Building an antibody Fv against an acyl carrier protein from Arcobacteraceae

The target was an acyl carrier protein from Arcobacteraceae, one of the small proteins that carry growing fatty acid chains during their synthesis. The sequence shown may be one domain of it. The binder was an antibody Fv, a VH paired with a VL, and both chains are numbered sequentially.

Target sequence: MENVDKRVLKVLKSINSIGNFENSNNFLVDGLVDSLDIIRLITLLETEFEISINALDIVPENFDSINSIIKLINSKN

Starting VH and VL: VH: QVQLKQSGPGLVQPSQSLSITCTVSGFSLTSYEIHWVRQSPGKGLEWLGVIDSDGDTYYNTPFTSRLSINKDNSKSQVFFKMNSLQSNDTAIYYCARIGSKNNDYLPYWGQGTLVTVSA VL: DILLTQSPVILSVSPGERVSFSCRASQSIQVQLHWYQQRTNGSPRLLIKYASDSADGIPSRFSGSGSGTDFTLSINSVESEDIADYYCQQTSSSQRTFGAGTKLELK

Co-folded model of the target and the binder:
Amino acid sequence: MENVDKRVLKVLKSINSIGNFENSNNFLVDGLVDSLDIIRLITLLETEFEISINALDIVPENFDSINSIIKLINSKN
Amino acid sequence: QVQLKQSGPGLVQPSQSLSITCTVSGFSLTSYEIHWVRQSPGKGLEWLGVIDSDGDTYYNTPFTSRLSINKDNSKSQVFFKMNSLQSNDTAIYYCARIGSKNNDYLPYWGQGTLVTVSA
Amino acid sequence: DILLTQSPVILSVSPGERVSFSCRASQSIQVQLHWYQQRTNGSPRLLIKYASDSADGIPSRFSGSGSGTDFTLSINSVESEDIADYYCQQTSSSQRTFGAGTKLELK
Repeated sequence: MENVDKRVLKVLKSINSIGNFENSNNFLVDGLVDSLDIIRLITLLETEFEISINALDIVPENFDSINSIIKLINSKN
Repeated sequence: QVQLKQSGPGLVQPSQSLSITCTVSGFSLTSYEIHWVRQSPGKGLEWLGVIDSDGDTYYNTPFTSRLSINKDNSKSQVFFKMNSLQSNDTAIYYCARIGSKNNDYLPYWGQGTLVTVSA
Repeated sequence: DILLTQSPVILSVSPGERVSFSCRASQSIQVQLHWYQQRTNGSPRLLIKYASDSADGIPSRFSGSGSGTDFTLSINSVESEDIADYYCQQTSSSQRTFGAGTKLELK
């Protein structure tokens, strides 16, 4: 069984397999994902973690780092 | 009300086996994993292993050869067994539950079981 | 295994003082760092999860900060009930590890 940060990284790598997400403080600024990728990311996170991400959650700050995504997932439990 | 209740303290002779039962209430073992942690004077808090909701087990590497965790979902019981105890296995043994399936921290702990291995 | 180094080993403070506990990881663990309090004869009690998020029912005087390798637990005004041992735990690795603890005592 994998821990939350490893599960998040697995999802991110499915979008950009060569992206250096672990060393990024902002995925959008660093060019690791684009706006279409964020839409895919939301769907993949909902499936992986069995959560619902609503419209109020969809702001760049919630998806631009591994730490932000972990915090978002924790808020949905 | 989430509760984890452990079987009482034990005195174990060297090379013998330790068995502890953790009886849970307020949740189903089919939905939550149960971790085992011990606390000893020599090594402090040590994570020992986990049994997940599907019954799969994962053990801390030094313990893989002598640790066995099992459960009975219908009785709400988790069974911890460790073989070949020595004096440095003297510790308080805890069972603990995760916060949710997406969380890694342990908000619920049993009362602990003191195990003394005689010299 | 990921080593967590807690410092200092003992903190001696007067009631009402601010105190900080340090936990340093041997490699980056993102925010996968949790803090526990343990009073004499008690089981560990979760205080802070994911570096900075307060656990349910924890007084607001407890706060946490940090990410990566350097983490801090703070009590902004120590009360006598806070006398305990404090432990950090990482859950970035499947081989979860704890720090050796910091003892908080009153002067």

The site joined two stretches of the target: its beginning, from M1 to R7, and the helix near its end, from I66 to N74, with F49 and its neighbors alongside. It was a mixed surface. I66, I70 and I73 offered grease, N3, N67 and N74 offered polar groups, and D5, K6, R7 and K71 offered charge. In the starting model, VH reached it mostly through CDR-H3, while all three VL loops took part. No assay stands behind any of this: the structures and the outcomes alike were computed by a structure prediction model. Each mutant was compared with the incumbent, the best design so far, and replaced it only if it was predicted to be better.

The first mutant carried VL V31I, in CDR-L1. It was predicted to be beneficial and became the incumbent. V31 had packed on the target's N67 and I70; I31 kept both and added K71. The likely reason is size, since isoleucine is a slightly larger hydrophobic side chain.

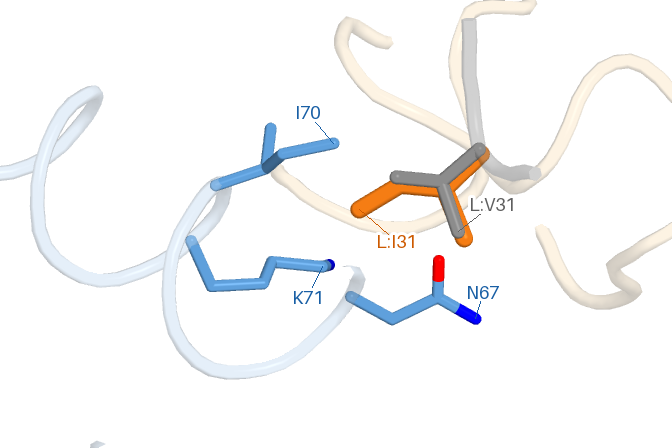
VL V31I beside the target's N67, I70 and K71, with the old side chain in gray, the new one in orange and the target in blue. The close-ups each come from a single predicted structure, whose polar contacts are dashed; the text goes by what most predictions agree on, which may be fewer bonds.

Next came VH N103Y, in CDR-H3. This mutant was computed to be strongly unfavorable, so the incumbent stayed. N103 had hydrogen-bonded to the target's N74, but the model could not place Y103 with any confidence. Tyrosine is far bulkier than asparagine, and perhaps there was no room for it.

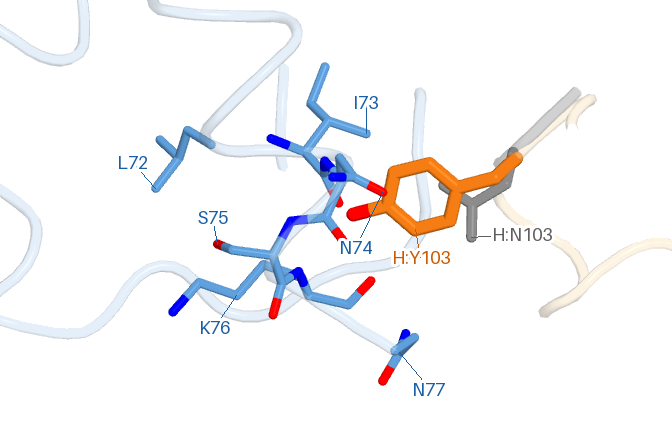
VH N103Y, laid onto the earlier design's pose, near the target's L72 to N77.

The next mutant paired VH V50A, in CDR-H2, with VL Q30Y, in CDR-L1. The modelled interface improved by a wide margin, and the pair was carried forward. A50 gave up V50's packing on the target's M1. Y30, however, settled on D5 and I66, where Q30 had made only light contact. The broad aromatic ring may explain much of the gain, though the two substitutions were never separated.

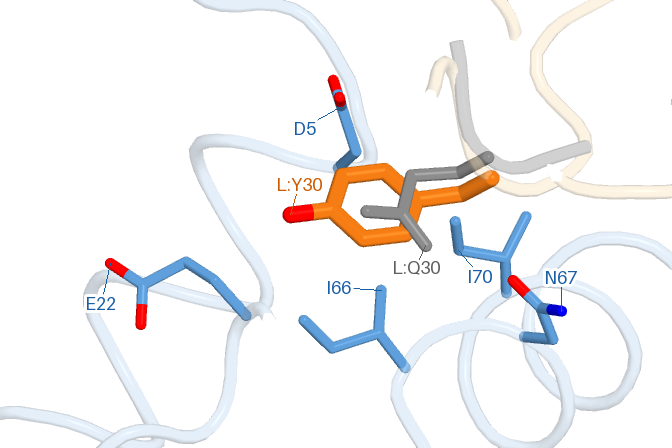
VL Q30Y near the target's D5, E22, I66, N67 and I70.

Then VL I31N returned to the position of the first substitution. It was predicted to be severely deleterious, and the incumbent held. I31 had packed on the target's N67, I70 and K71; N31 had no reliable placement. A polar amide is probably a poor partner for I70.

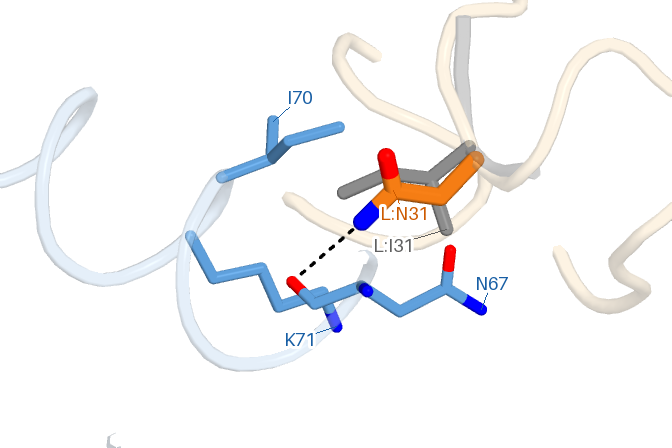
VL I31N near the target's N67, I70 and K71.

The next mutant joined VH N102H, in CDR-H3, to VL T91N, in CDR-L3. By the score it was far inferior to the incumbent, which stayed. N102 had hydrogen-bonded to the target's R7 and to the backbone of F49 while packing on F49 and I73. T91 had used its own backbone to bond N3. Neither replacement was placed confidently. Histidine's larger ring may not have suited N102's spot, but the pair leaves the blame open.

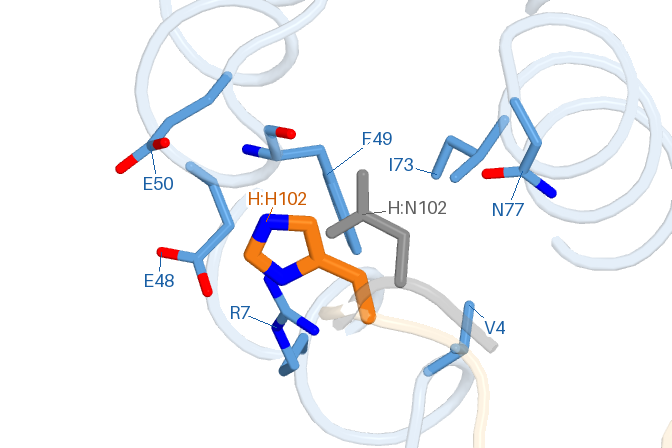
VH N102H, laid onto the earlier design's pose, near the target's V4, R7, E48, F49, E50, I73 and N77.

VL Y30I and VL S93V came together next, in CDR-L1 and CDR-L3. This mutant was predicted to be very harmful and was dropped. I30 still packed on the target's I66 but lost D5, while V93 kept the backbone hydrogen bond to N3 that S93 had made. Isoleucine is smaller than tyrosine and has no ring, so it probably covered less of the target.

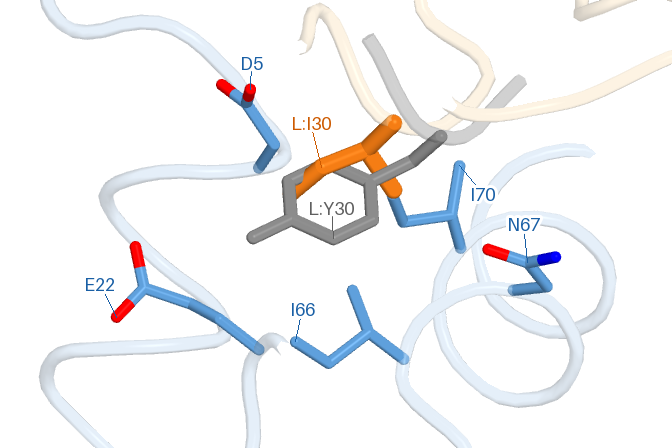
VL Y30I near the target's D5, E22, I66, N67 and I70.

VL S52Q, in CDR-L2, was tried alone. It was predicted to be neutral, about level with the incumbent, and was not adopted. S52 had hydrogen-bonded to the target's K71; Q52 only grazed it. That bond seems to have been worth little on its own.

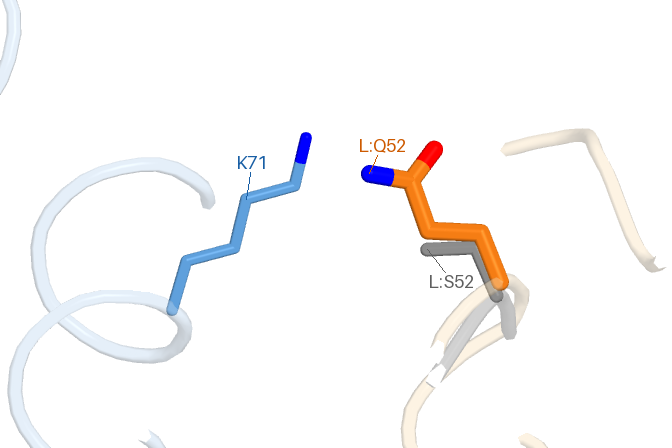
VL S52Q beside the target's K71.

A second change at VH position 102, N102Y, arrived with VL S92E, in CDR-L3. The modelled interface deteriorated badly, and the incumbent remained. N102's contacts with R7, F49 and I73 were at stake again, as were S92's hydrogen bond to the target's D5 and its backbone bond to K6. Neither new residue had a trustworthy position. E92 would have brought negative charge toward D5, a plausible source of repulsion, but Y102 may have been equally to blame.

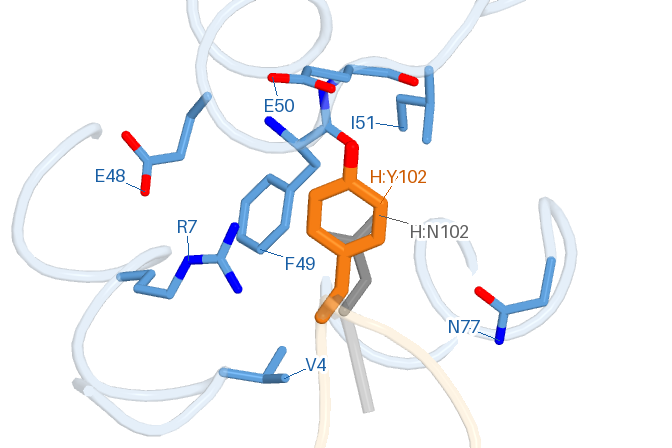
VH N102Y, laid onto the earlier design's pose, near the target's V4, R7, E48, F49, E50, I51 and N77.

VL S92R reversed the charge at that position, accompanied by VL Y50T in CDR-L2. The mutant was computed to be unfavorable, and the incumbent stayed. R92 did form a salt bridge with the target's D5, but it also sat close to K6, which has the same charge. T50 kept contact with N74 and lost Y50's packing on I70. On the VH side, hydrogen bonds to R7 and N74 disappeared. The new salt bridge apparently did not pay for all this.

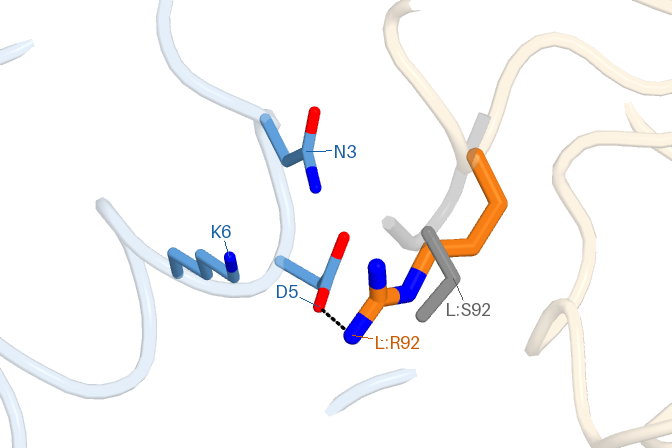
VL S92R near the target's N3, D5 and K6.

VL Y50L was then combined with VL S93T. This mutant was predicted to be helpful and became the incumbent. L50 held the same contacts as Y50, on the target's I70 and N74, and T93 kept the backbone bond to N3. Elsewhere, VH Y105 gained a hydrogen bond to N74, while VL Q32 lost one to D5 and began packing on I70. Leucine's greasy side chain may suit I70, but the contacts give no clean explanation.

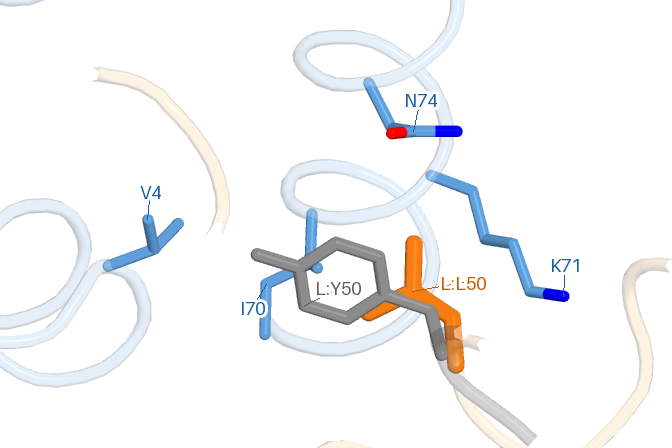
VL Y50L near the target's V4, I70, K71 and N74.

Two aspartates were shortened next: VH D52S, in CDR-H2, and VL D53S, in CDR-L2. The mutant was inferior to the incumbent by the score and went no further. VH position 52 had no steady contact before or after. VL D53, though, had made a salt bridge with the target's K71, and S53 made nothing lasting. Losing a negative charge opposite a lysine is the likeliest cause.

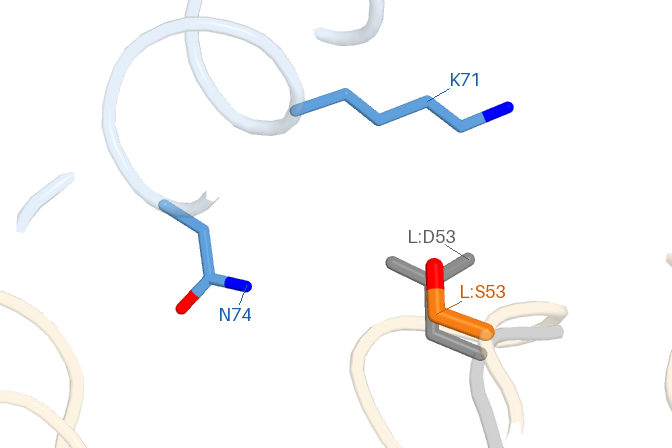
VL D53S near the target's K71 and N74.

VH D52E and VL Q32L were the next pair, in CDR-H2 and CDR-L1. The mutant was predicted to be beneficial and took over as the incumbent. E52 packed on the target's M1 and hydrogen-bonded to its backbone, where D52 had reached nothing steadily. L32 kept Q32's packing on D5 and I70 and added V4. Glutamate's extra length and leucine's hydrophobic character both fit the gain, and neither can claim it alone.

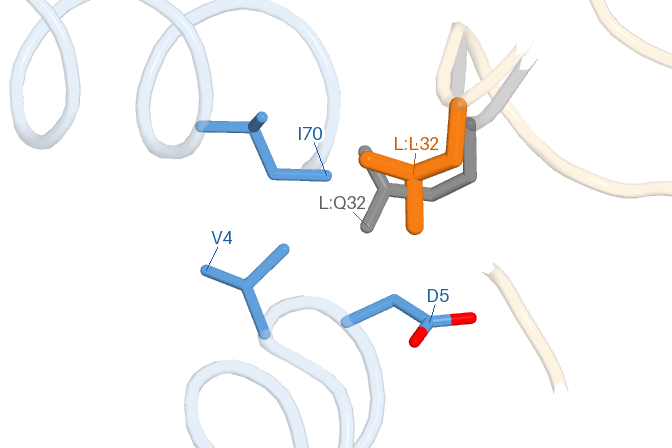
VL Q32L near the target's V4, D5 and I70.

VL Y30G and VL D53L followed. The prediction was heavily deleterious, and the incumbent held. G30 barely met the target's N67, and L53 lost the salt bridge with K71. Hydrogen bonds to N74 and N3 vanished elsewhere. Glycine has no side chain to cover D5 and I66, and leucine has no charge to offer K71, so both probably hurt.

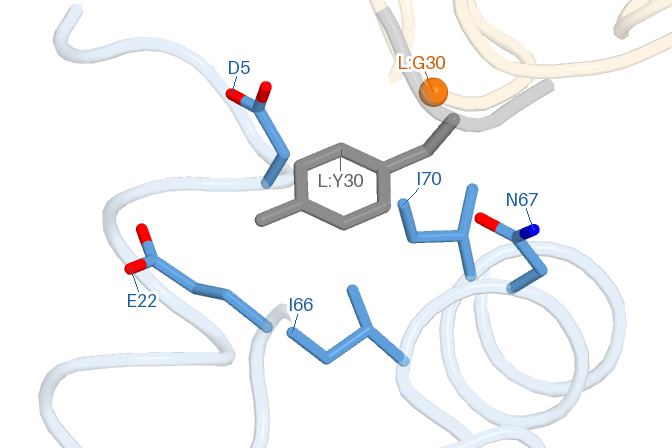
VL Y30G near the target's D5, E22, I66, N67 and I70.

VH Y105S, in CDR-H3, was joined by VL S52N. The modelled interface was much worse, and the mutant was set aside. N52 still hydrogen-bonded to the target's K71. S105, by contrast, lost both the packing and the hydrogen bond that Y105 had made with N74. The contacts therefore point toward the missing tyrosine, without proving it.

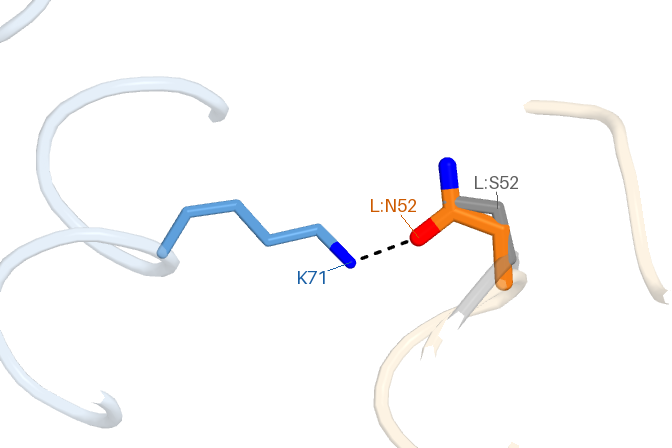
VL S52N beside the target's K71.

VH I98L and VH S100D, both in CDR-H3, were tested together. The result was predicted to be neutral, and the incumbent was kept. D100 held S100's hydrogen bond to the target's N74 and added contact with N77, but N103 lost its own bond to N74. L98 gave up a slight touch on M1. Gains and losses seem to have roughly cancelled.

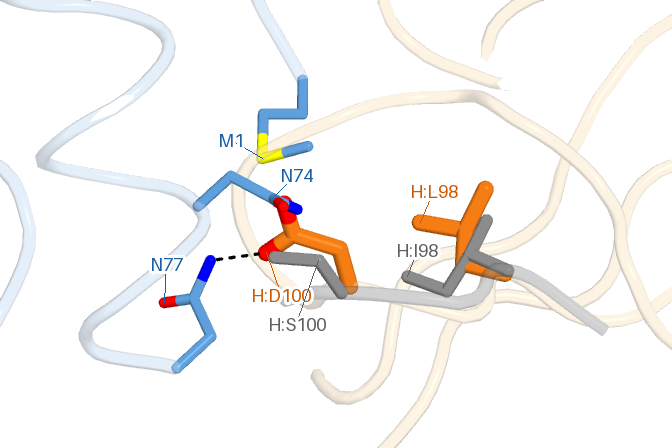
VH S100D and VH I98L near the target's M1, N74 and N77.

That left the mutant with VH D52E and VL Q32L as the overall best. It carried VH V50A and D52E with VL Q30Y, V31I, Q32L, Y50L and S93T, and was predicted to be far better than the start.

Final VH and VL: VH: QVQLKQSGPGLVQPSQSLSITCTVSGFSLTSYEIHWVRQSPGKGLEWLGAIESDGDTYYNTPFTSRLSINKDNSKSQVFFKMNSLQSNDTAIYYCARIGSKNNDYLPYWGQGTLVTVSA VL: DILLTQSPVILSVSPGERVSFSCRASQSIYILLHWYQQRTNGSPRLLIKLASDSADGIPSRFSGSGSGTDFTLSINSVESEDIADYYCQQTSTSQRTFGAGTKLELK

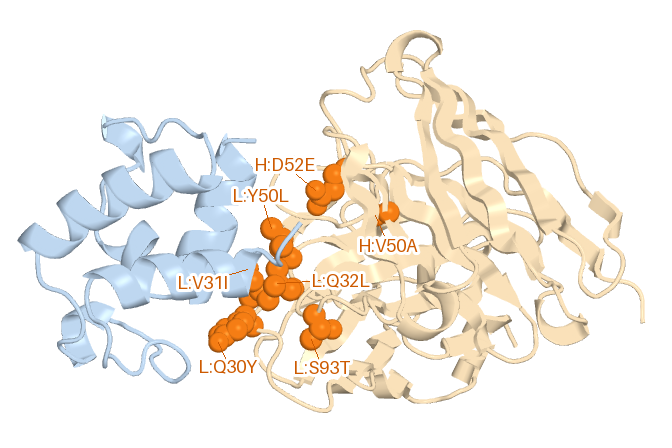
The whole final complex, with the target in pale blue, the binder in pale orange and the changed side chains as orange spheres.

So what did this target want from a binder? The predictions favored a hydrophobic patch from CDR-L1 against the target's I66, I70 and V4. Isoleucine at VL 31 has the firmest support, because valine and asparagine were each compared with it alone. Tyrosine at VL 30 was favored over glutamine, isoleucine and glycine, though always in pairs. Leucine at VL 32 and VL 50 looked good on the same shared terms.

Around that patch, the predictions favored precise polar contacts. At VL 53, aspartate matched K71, and both uncharged replacements came in losing pairs. At VH 102 and 103, asparagine was favored; tyrosine failed alone at 103, and larger rings at 102 appeared only in failing pairs. Tyrosine at VH 105 and glutamate at VH 52 also seemed worth keeping, with the same caution about pairs. VL 52 looked forgiving, since glutamine there changed little.

The predictions advised against a polar side chain at VL 31, bulk at VH 103 and, less certainly, at VH 102, and loss of the negative charge at VL 53. They also gave no encouragement to charge at VL 92, where D5 and K6 lie close together and either sign meets its like.